Biochemist: The target is a carph-isopro domain-containing protein from Sphingomonas profundi, and the binder is a nanobody, numbered sequentially rather than by an antibody scheme.

Target: MASGLPLFTRFGGIRPMAKTLGEASSNVQDWKRRRRIPTSKQPKVLEIGNRIGLNLTAEDVMFPFPEDRPADHARKPHPDFGDMEPAR

Starting nanobody: QVQLQESGGGLVQAGGSLRLSCAVSGSTFGIIAFGWYRQAPGKQREFVASILSGGTTTYRDSVKGRFTISRDNAKNTVYLQMNSLKPEDTAVYYCNAVRLLSSSSPDVDEYWGQGTQVTVSS

Predicted complex (target, then binder):
């Protein structure tokens, strides 16, 4: 049940997440300690996570720990890739 | 850059198994994930499975428990083991790789193979 897992776990932990995002491991560790992705980094996390199939919502990125969400809403998965042509 | 070539498709009865292979050639510098996608006639291409460079795997719900993505770095090959196949798994299966272009933006390059046909008969 992926919706109950912390974002960091969905990326495979601190070091795999840092590698996937091109971030220093210390940055990702700070994000985990603060329980927040910096606002400036949230678009990258969402976009890259979904390009690699994690099916994240904006809420998943805003609240990396699901228990911190202000309300318990069902997450909406991103649609499947609809396009065979990877570049136009 | 990176070139991907799928193999292992074919005709199989429902309940059967196939293993797809994706031979990876060229530089893998900057590759953050490999994946499998599929497209049935008249349908949009859909995500099947991915494996991150760190080893984490993700699956489409409808294949979870039946399909396994794996990677053999020594052979430069990504696999998709498909078990308990169903007619709805019939599609052309594509191998995919994602390269991170910059640490400061979400820009990626995507690389695709030519596909391999999987046909599951009832």
């Amino acid at each position: 049940m992926a919706s109950g897992l912390p974002l960091f776990t969905r990326f495979g932990g601190i070091r795999p997440m840092a590698k996937t995002l091109g971030e220093a491991s210390s940055n990702v560790q700070d994000w985990k300690r603060r329980r927040r992705i910096p606002t400036s980094k949230q678009p990258k996390v969402l976009e890259i996570g979904n390009r690699i199939g994690l099916n994240l919502t904006a809420e998943d990125v805003m609240f990396p720990f699901p228990e911190d969400r202000p309300a318990d809403h069902a997450r909406k998965p991103h649609p499947d890739f609809g396009d065979m042509e990877p570049a136009r | 850059q990176v070139q991907l070539q799928e193999s292992g498709g074919g005709l199989v009865q429902a309940g059967g198994s196939l293993r797809l292979s994706c031979a990876v050639s060229g530089s893998t510098f900057g590759i953050i994930a490999f994946g499998w996608y599929r497209q049935a006639p008249g349908k949009q291409r859909e995500f099947v499975a991915s494996i991150l460079s760190g080893g984490t795997t993700t699956y489409r719900d409808s294949v979870k428990g039946r399909f396994t993505i794996s990677r053999d770095n020594a052979k430069n090959t990504v696999y998709l083991q498909m078990n308990s196949l169903k007619p709805e798994d019939t599609a052309v299966y594509y191998c995919n790789a994602v390269r991170l272009l910059s640490s400061s933006s979400p820009d990626v390059d995507e690389y695709w193979g030519q596909g391999t046909q999987v046909t599951v008969s009832s």

Where do they meet?

Structural biologist: On a mostly helical surface, where hydrophobic target Ile48, Ile52 and Leu54 lie alongside positively charged Lys44 and Arg51. The binder's CDR1 and CDR2 gather around target Ile52, while CDR3 reaches the charged residues. All structures here, and all judgments of whether binding rises, falls or holds, are computed rather than measured.

Biochemist: Take the starting design as the baseline. Which direction does binding move with S53Q and T58I?

Structural biologist: Sharply upward in the prediction, and this becomes the baseline. In CDR2, Ser53 only grazes target Lys19, whereas the longer Gln53 rests against it. Ile58 keeps threonine's contact with target Leu54 and adds target Ile52. Trading a hydroxyl for hydrocarbon plausibly suits that patch, though neither substitution can be credited alone.

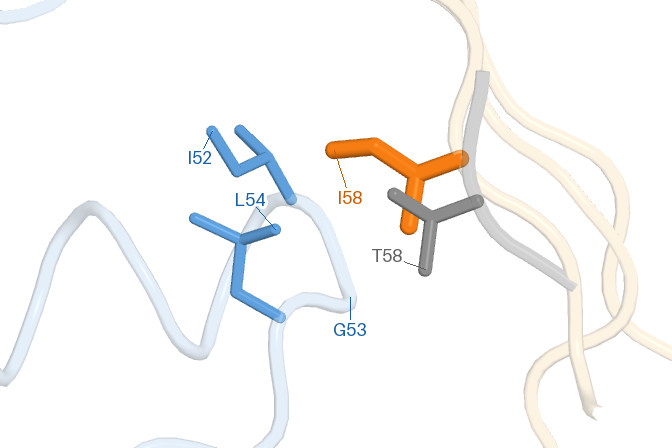
T58I beside target Ile52, Gly53 and Leu54, with the old side chain gray, the new one orange and the target blue. Dashes in these pictures mark polar contacts in a single prediction; the text goes by what most predictions agree on, which may be fewer bonds.

Biochemist: How does binding shift, if at all, with I32T, S50R and L52I?

Structural biologist: It is predicted to shift far downward. In the baseline, CDR1 Ile32 touches target Thr20, while CDR2 Ser50 hydrogen-bonds to the backbone of target Ile52 and binder Leu52 packs against that same residue. The variant has no reliable placement. Arginine may crowd the serine's site, but the effects are entangled.

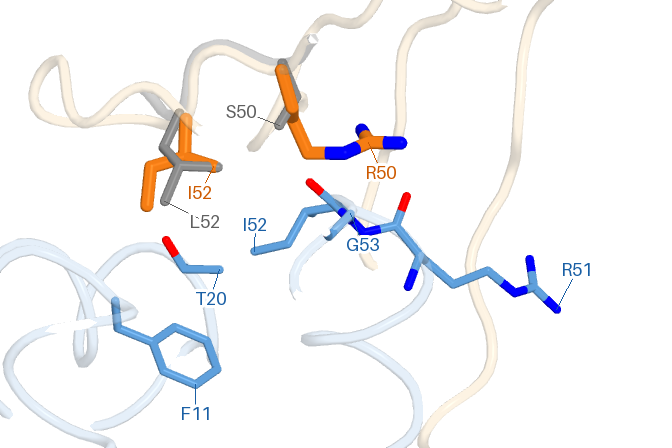
L52I and S50R laid onto the earlier pose, near target Phe11, Arg51 and Ile52.

Biochemist: Should S50M alone go into affinity maturation?

Structural biologist: No; it seems to undermine predicted binding severely. Methionine lacks the hydroxyl for Ser50's bond to target Ile52, and the binder adopts a different pose, with Met50 against target Thr39 and Pro43. I infer that the original arrangement cannot accommodate it.

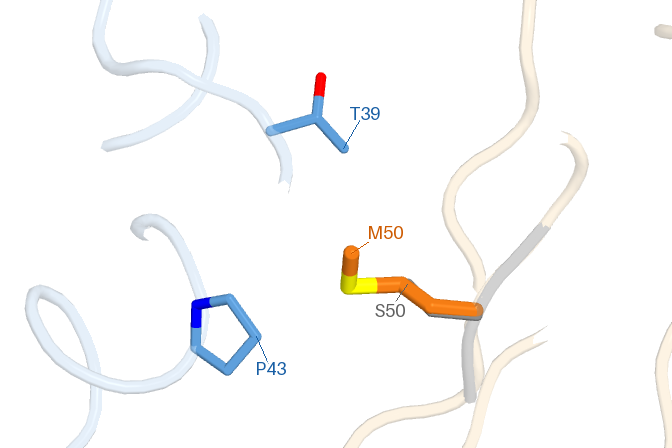
S50M with the old binder laid onto the new pose, beside target Thr39 and Pro43.

Biochemist: Where does E110W stand relative to the baseline?

Structural biologist: Far behind, as modelled. Glu110 in CDR3 lies against target Arg51 and forms a salt bridge with it. Tryptophan removes the negative charge and adds bulk, either of which could explain why no convincing pose emerges.

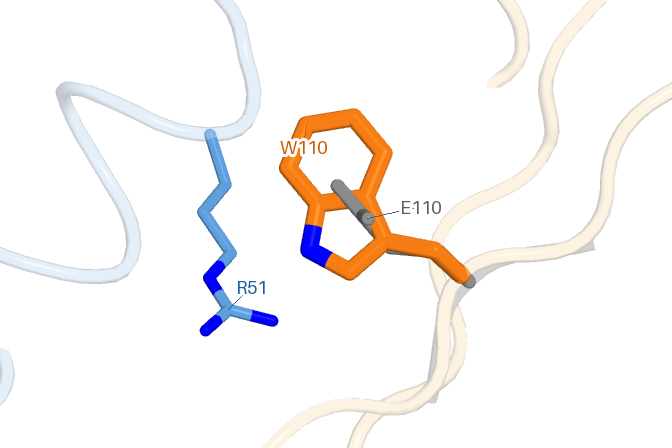
E110W beside target Arg51.

Biochemist: Which way does binding move with I32D, S103Q and P106Y?

Structural biologist: Steeply downward, by prediction. Binder Ile32 normally meets target Thr20. In CDR3, Ser103 touches target Gly22 and hydrogen-bonds through its backbone to Lys44, while Pro106 rests on target Lys44 and Glu47. With a new charge and larger loop residues, the variant cannot be placed confidently, and I cannot single out a cause.

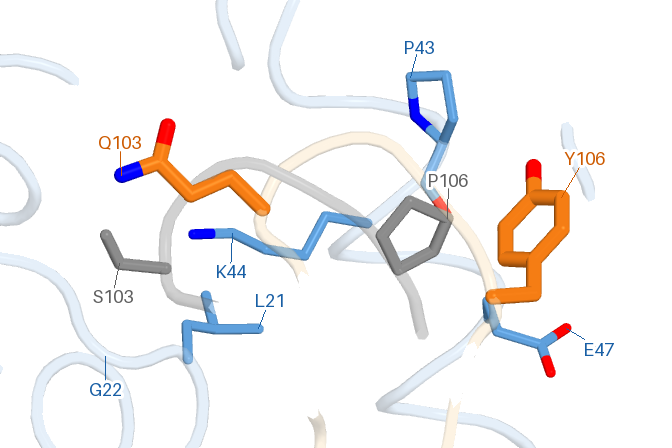
P106Y and S103Q laid onto the earlier pose, near target Gly22, Lys44 and Glu47.

Biochemist: Can you tell me how binding shifts with L52W, L100Y and E110I?

Structural biologist: Computed binding drops greatly, with no dependable pose. Binder Leu52 and CDR3 Leu100 cover target Ile52 and Ile48 respectively, where aromatic rings may be too large. Ile110 also cannot form the salt bridge to target Arg51, so several explanations compete.

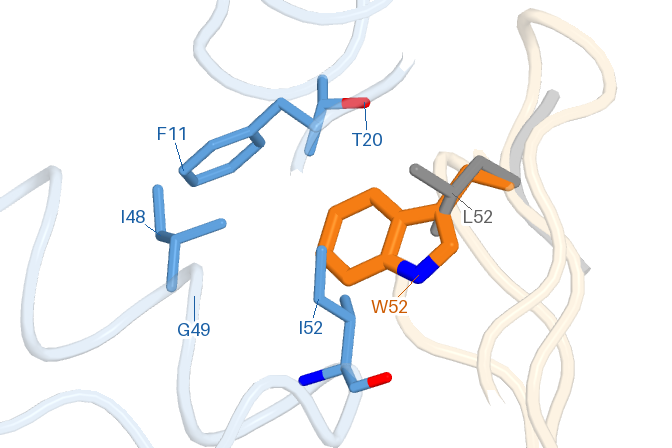
L52W laid onto the earlier pose, among target Phe11, Thr20, Ile48 and Ile52.

Biochemist: Should T28I, G54A and T56N be carried forward?

Structural biologist: Yes; together they boost predicted binding and give a new baseline. In CDR2, Ala54 adds a methyl group against target Pro16, where glycine has no steady contact. Thr56 leans on target Gly12, whereas the amide-bearing Asn56 hydrogen-bonds to the backbone of target Phe11. CDR1 position 28 makes no lasting contact either way, so the CDR2 changes are likelier contributors, though nothing isolates them.

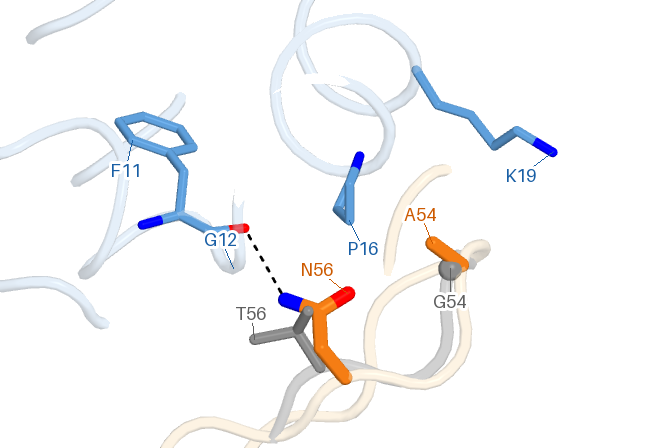
T56N and G54A near target Phe11, Gly12 and Pro16.

Biochemist: Where does a variant with S50F and S103D stand?

Structural biologist: Far behind the new baseline in predicted binding, with its placement unresolved. Phenylalanine puts a large ring where Ser50 bonds to target Ile52. Aspartate might seem suited to target Lys44, but Ser103 makes that bond through its backbone, so a charge need not help. This step cannot separate the two.

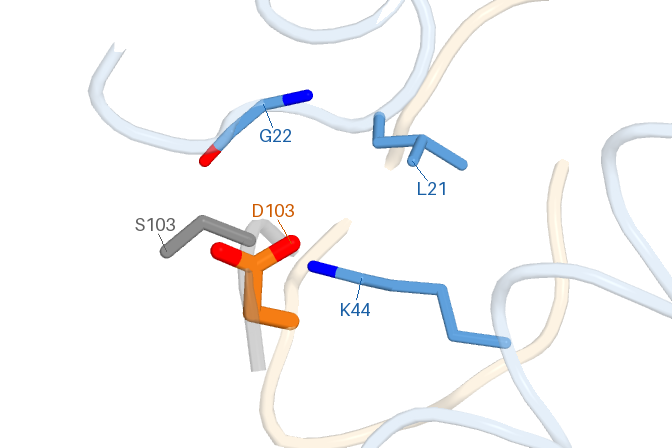
S103D laid onto the earlier pose, near target Leu21, Gly22 and Lys44.

Biochemist: Which direction does binding move with I32F?

Structural biologist: Upward in the prediction, so Phe32 joins the baseline. Ile32 touches target Thr20, yet phenylalanine has no persistent target contact. Instead, binder Gln53 now packs against Thr20 and hydrogen-bonds to it, and binder Ser50 gains packing on target Ile52 while Ala33 loses it. The benefit looks indirect, perhaps from the ring adjusting how neighboring loops sit.

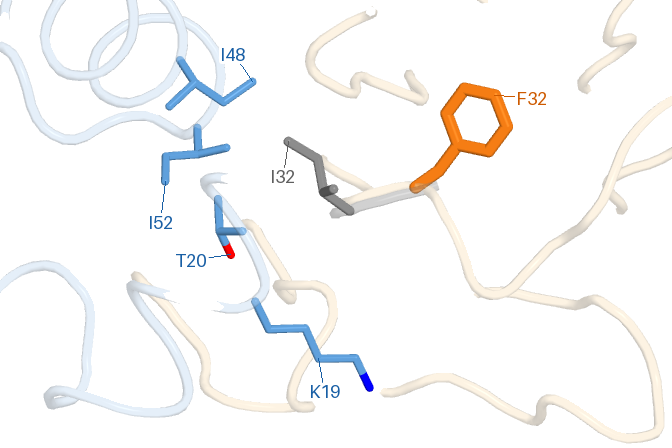
I32F with target Lys19, Thr20, Ile48 and Ile52.

Biochemist: How does binding shift, if at all, with V98D?

Structural biologist: It shifts far downward in the calculation, leaving no trustworthy pose. Val98 in CDR3 nestles against target Ile48 and Arg51. Although aspartate could in principle pair with arginine, burying its charge beside isoleucine probably costs more than it returns.

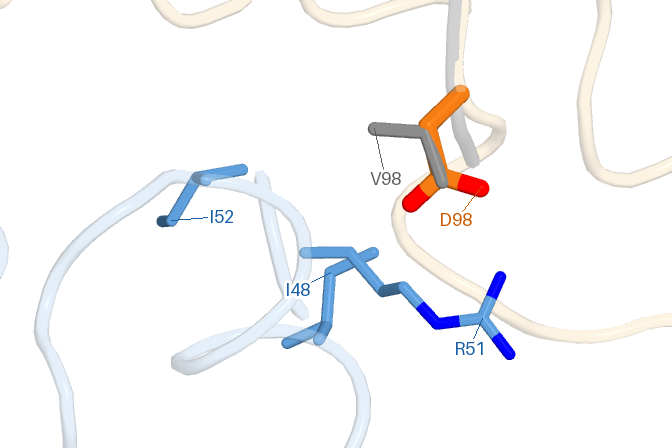
V98D laid onto the earlier pose, beside target Ile48, Arg51 and Ile52.

Biochemist: Does P106A belong in affinity maturation?

Structural biologist: It is optional; predicted binding seems about the same, and the baseline keeps proline. Both residues rest on target Pro43 and Lys44, suggesting that a small nonpolar side chain suffices here without proline's rigid ring.

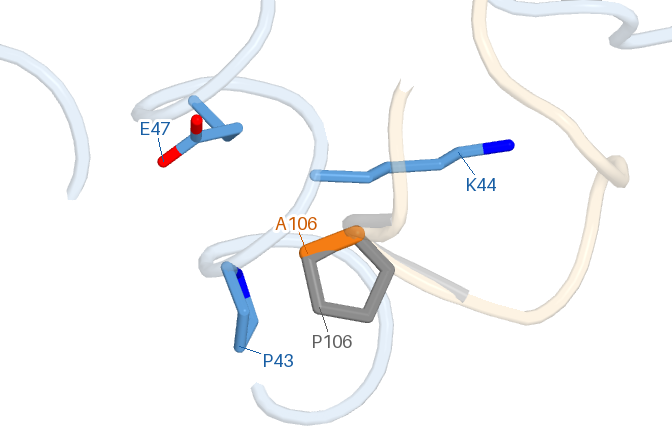
P106A beside target Pro43, Lys44 and Glu47.

Biochemist: Where does I58P stand against the baseline?

Structural biologist: Far behind, by prediction. Ile58 spans target Ile52 and Leu54, and the proline variant finds no clear pose. Proline has less reach and lacks a backbone amide hydrogen, so it may both uncover the patch and distort the binder's strand.

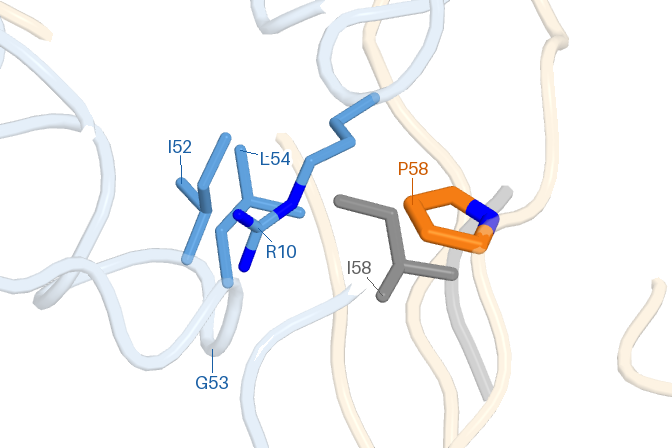
I58P near target Arg10, Ile52 and Leu54.

Biochemist: Which way does binding go with N56L, V108N and E110A?

Structural biologist: Strongly downward, as computed, with no credible placement. Binder Asn56 bonds to target Phe11 and touches Pro16; leucine cannot supply that side-chain bond. Ala110 likewise cannot form the salt bridge to target Arg51. CDR3 Val108, which just brushes target Glu47, Ile48 and Arg51, turns polar. Any of these could contribute.

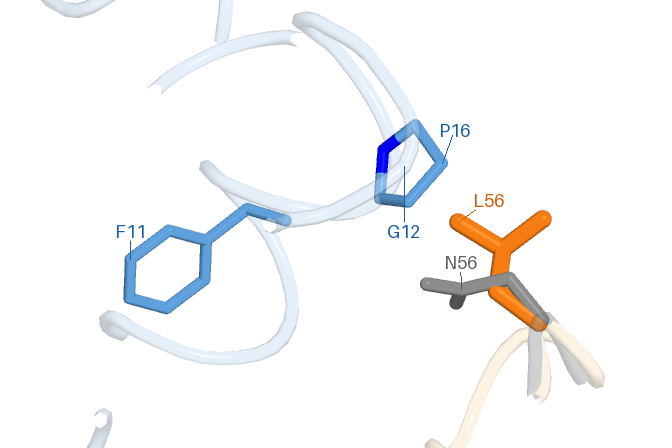
N56L laid onto the earlier pose, beside target Phe11, Gly12 and Pro16.

Biochemist: What shift, if any, comes with A54T, R99I and L100R?

Structural biologist: A large predicted fall, and the pose becomes uncertain. Binder Ala54 sits on target Pro16, and CDR3 Arg99 only skims target Ile48. Binder Leu100 fits among target Leu21, Lys44 and Ile48, where arginine would meet hydrocarbon and a like charge. That makes L100R a suspect, without proving it responsible.

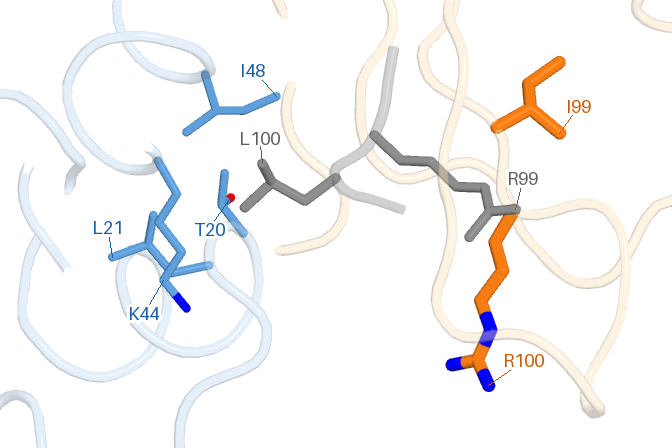
L100R and R99I laid onto the earlier pose, near target Leu21, Lys44 and Ile48.

Biochemist: Should V108R be taken forward?

Structural biologist: No; it is expected to weaken binding greatly, and yields no settled pose. Val108's faint contacts with target Glu47, Ile48 and Arg51 do not explain so large a loss. Crowding or repulsion from Arg51 is possible.

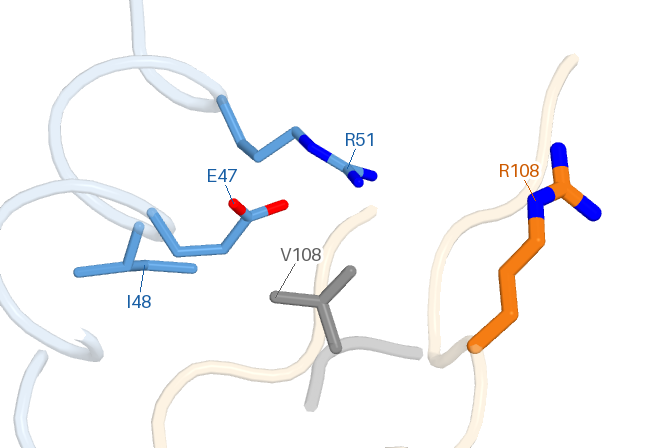
V108R laid onto the earlier pose, beside target Glu47, Ile48 and Arg51.

Biochemist: Where does I58L with V108D stand?

Structural biologist: Far behind the baseline in the prediction, again without a reliable pose. Leucine stays hydrophobic but branches differently from Ile58, which may matter against target Ile52 and Leu54. Asp108 brings negative charge near target Glu47 and Ile48. That position may dislike either charge, but the paired substitution leaves this open.

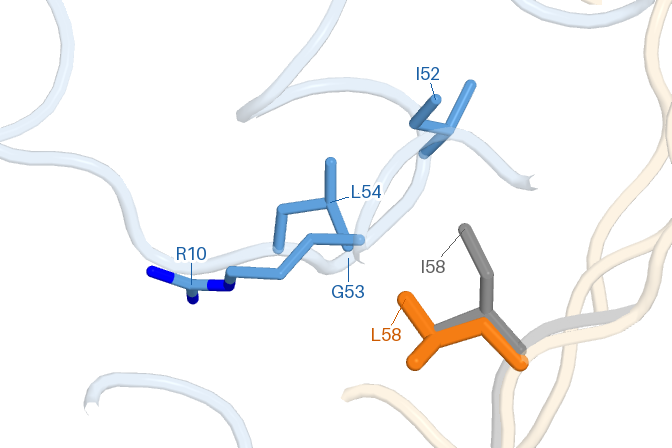
I58L laid onto the earlier pose, near target Arg10, Ile52 and Leu54.

Biochemist: Which direction does binding move with S50T?

Structural biologist: Far downward, as modelled. Threonine keeps both serine's packing on target Ile52 and the hydrogen bond to its backbone, but binder framework residue Phe47 loses contact with Ile52. The extra methyl may disturb a close fit, although the contacts hardly account for the size of the drop.

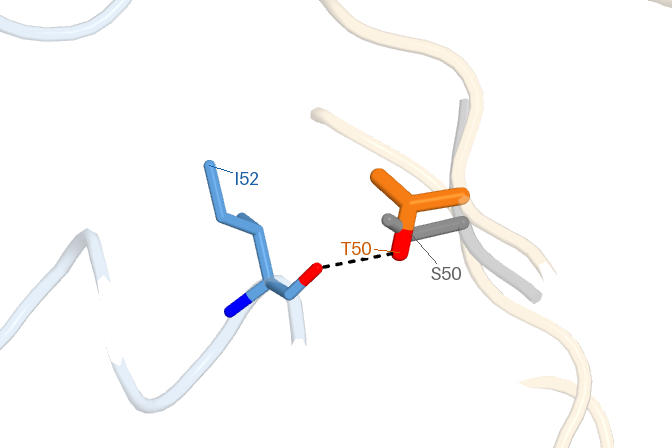
S50T beside target Ile52.

Biochemist: Which design comes out best overall?

Structural biologist: The one carrying T28I, I32F, S53Q, G54A, T56N and T58I. It is predicted to bind far better than the start, with a confidently modelled interface.

Final nanobody: QVQLQESGGGLVQAGGSLRLSCAVSGSIFGIFAFGWYRQAPGKQREFVASILQAGNTIYRDSVKGRFTISRDNAKNTVYLQMNSLKPEDTAVYYCNAVRLLSSSSPDVDEYWGQGTQVTVSS

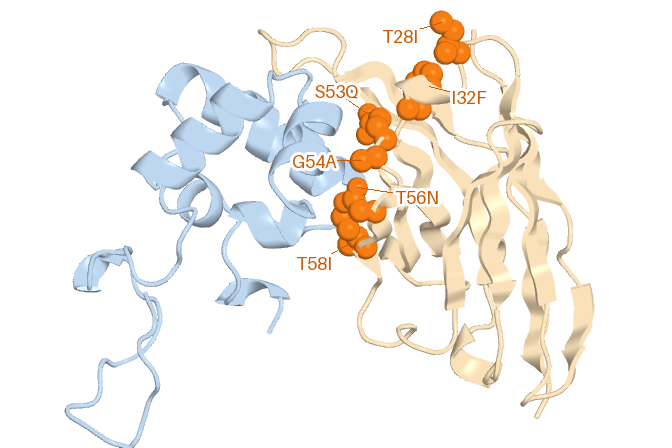
The final complex, with the target pale blue, the binder pale orange and side chains differing from the start as orange spheres.

Biochemist: So what does this target want from a binder?

Structural biologist: The predictions favor closely fitting hydrophobic cover: binder Phe47, Leu52 and Ile58 around target Ile52, and binder Val98 and Leu100 on target Ile48. They pair this with specific polar contacts. Binder Tyr37, Ser50 and Asn56 bond to the target backbone at Arg51, Ile52 and Phe11 respectively. Binder Gln53 reaches target Thr20, the Ser103 backbone meets target Lys44, and acidic Glu110 pairs with target Arg51.

Small nonpolar residues suit binder positions 54 and 106, and phenylalanine is favored at 32, apparently indirectly. The predictions argue against enlarging Ser50, even to threonine, and against proline at 58, aspartate at 98, arginine at 108 or tryptophan in place of Glu110. Aromatics at 52 and 100 and a charge at 100 also look risky, though that evidence comes only from combined substitutions.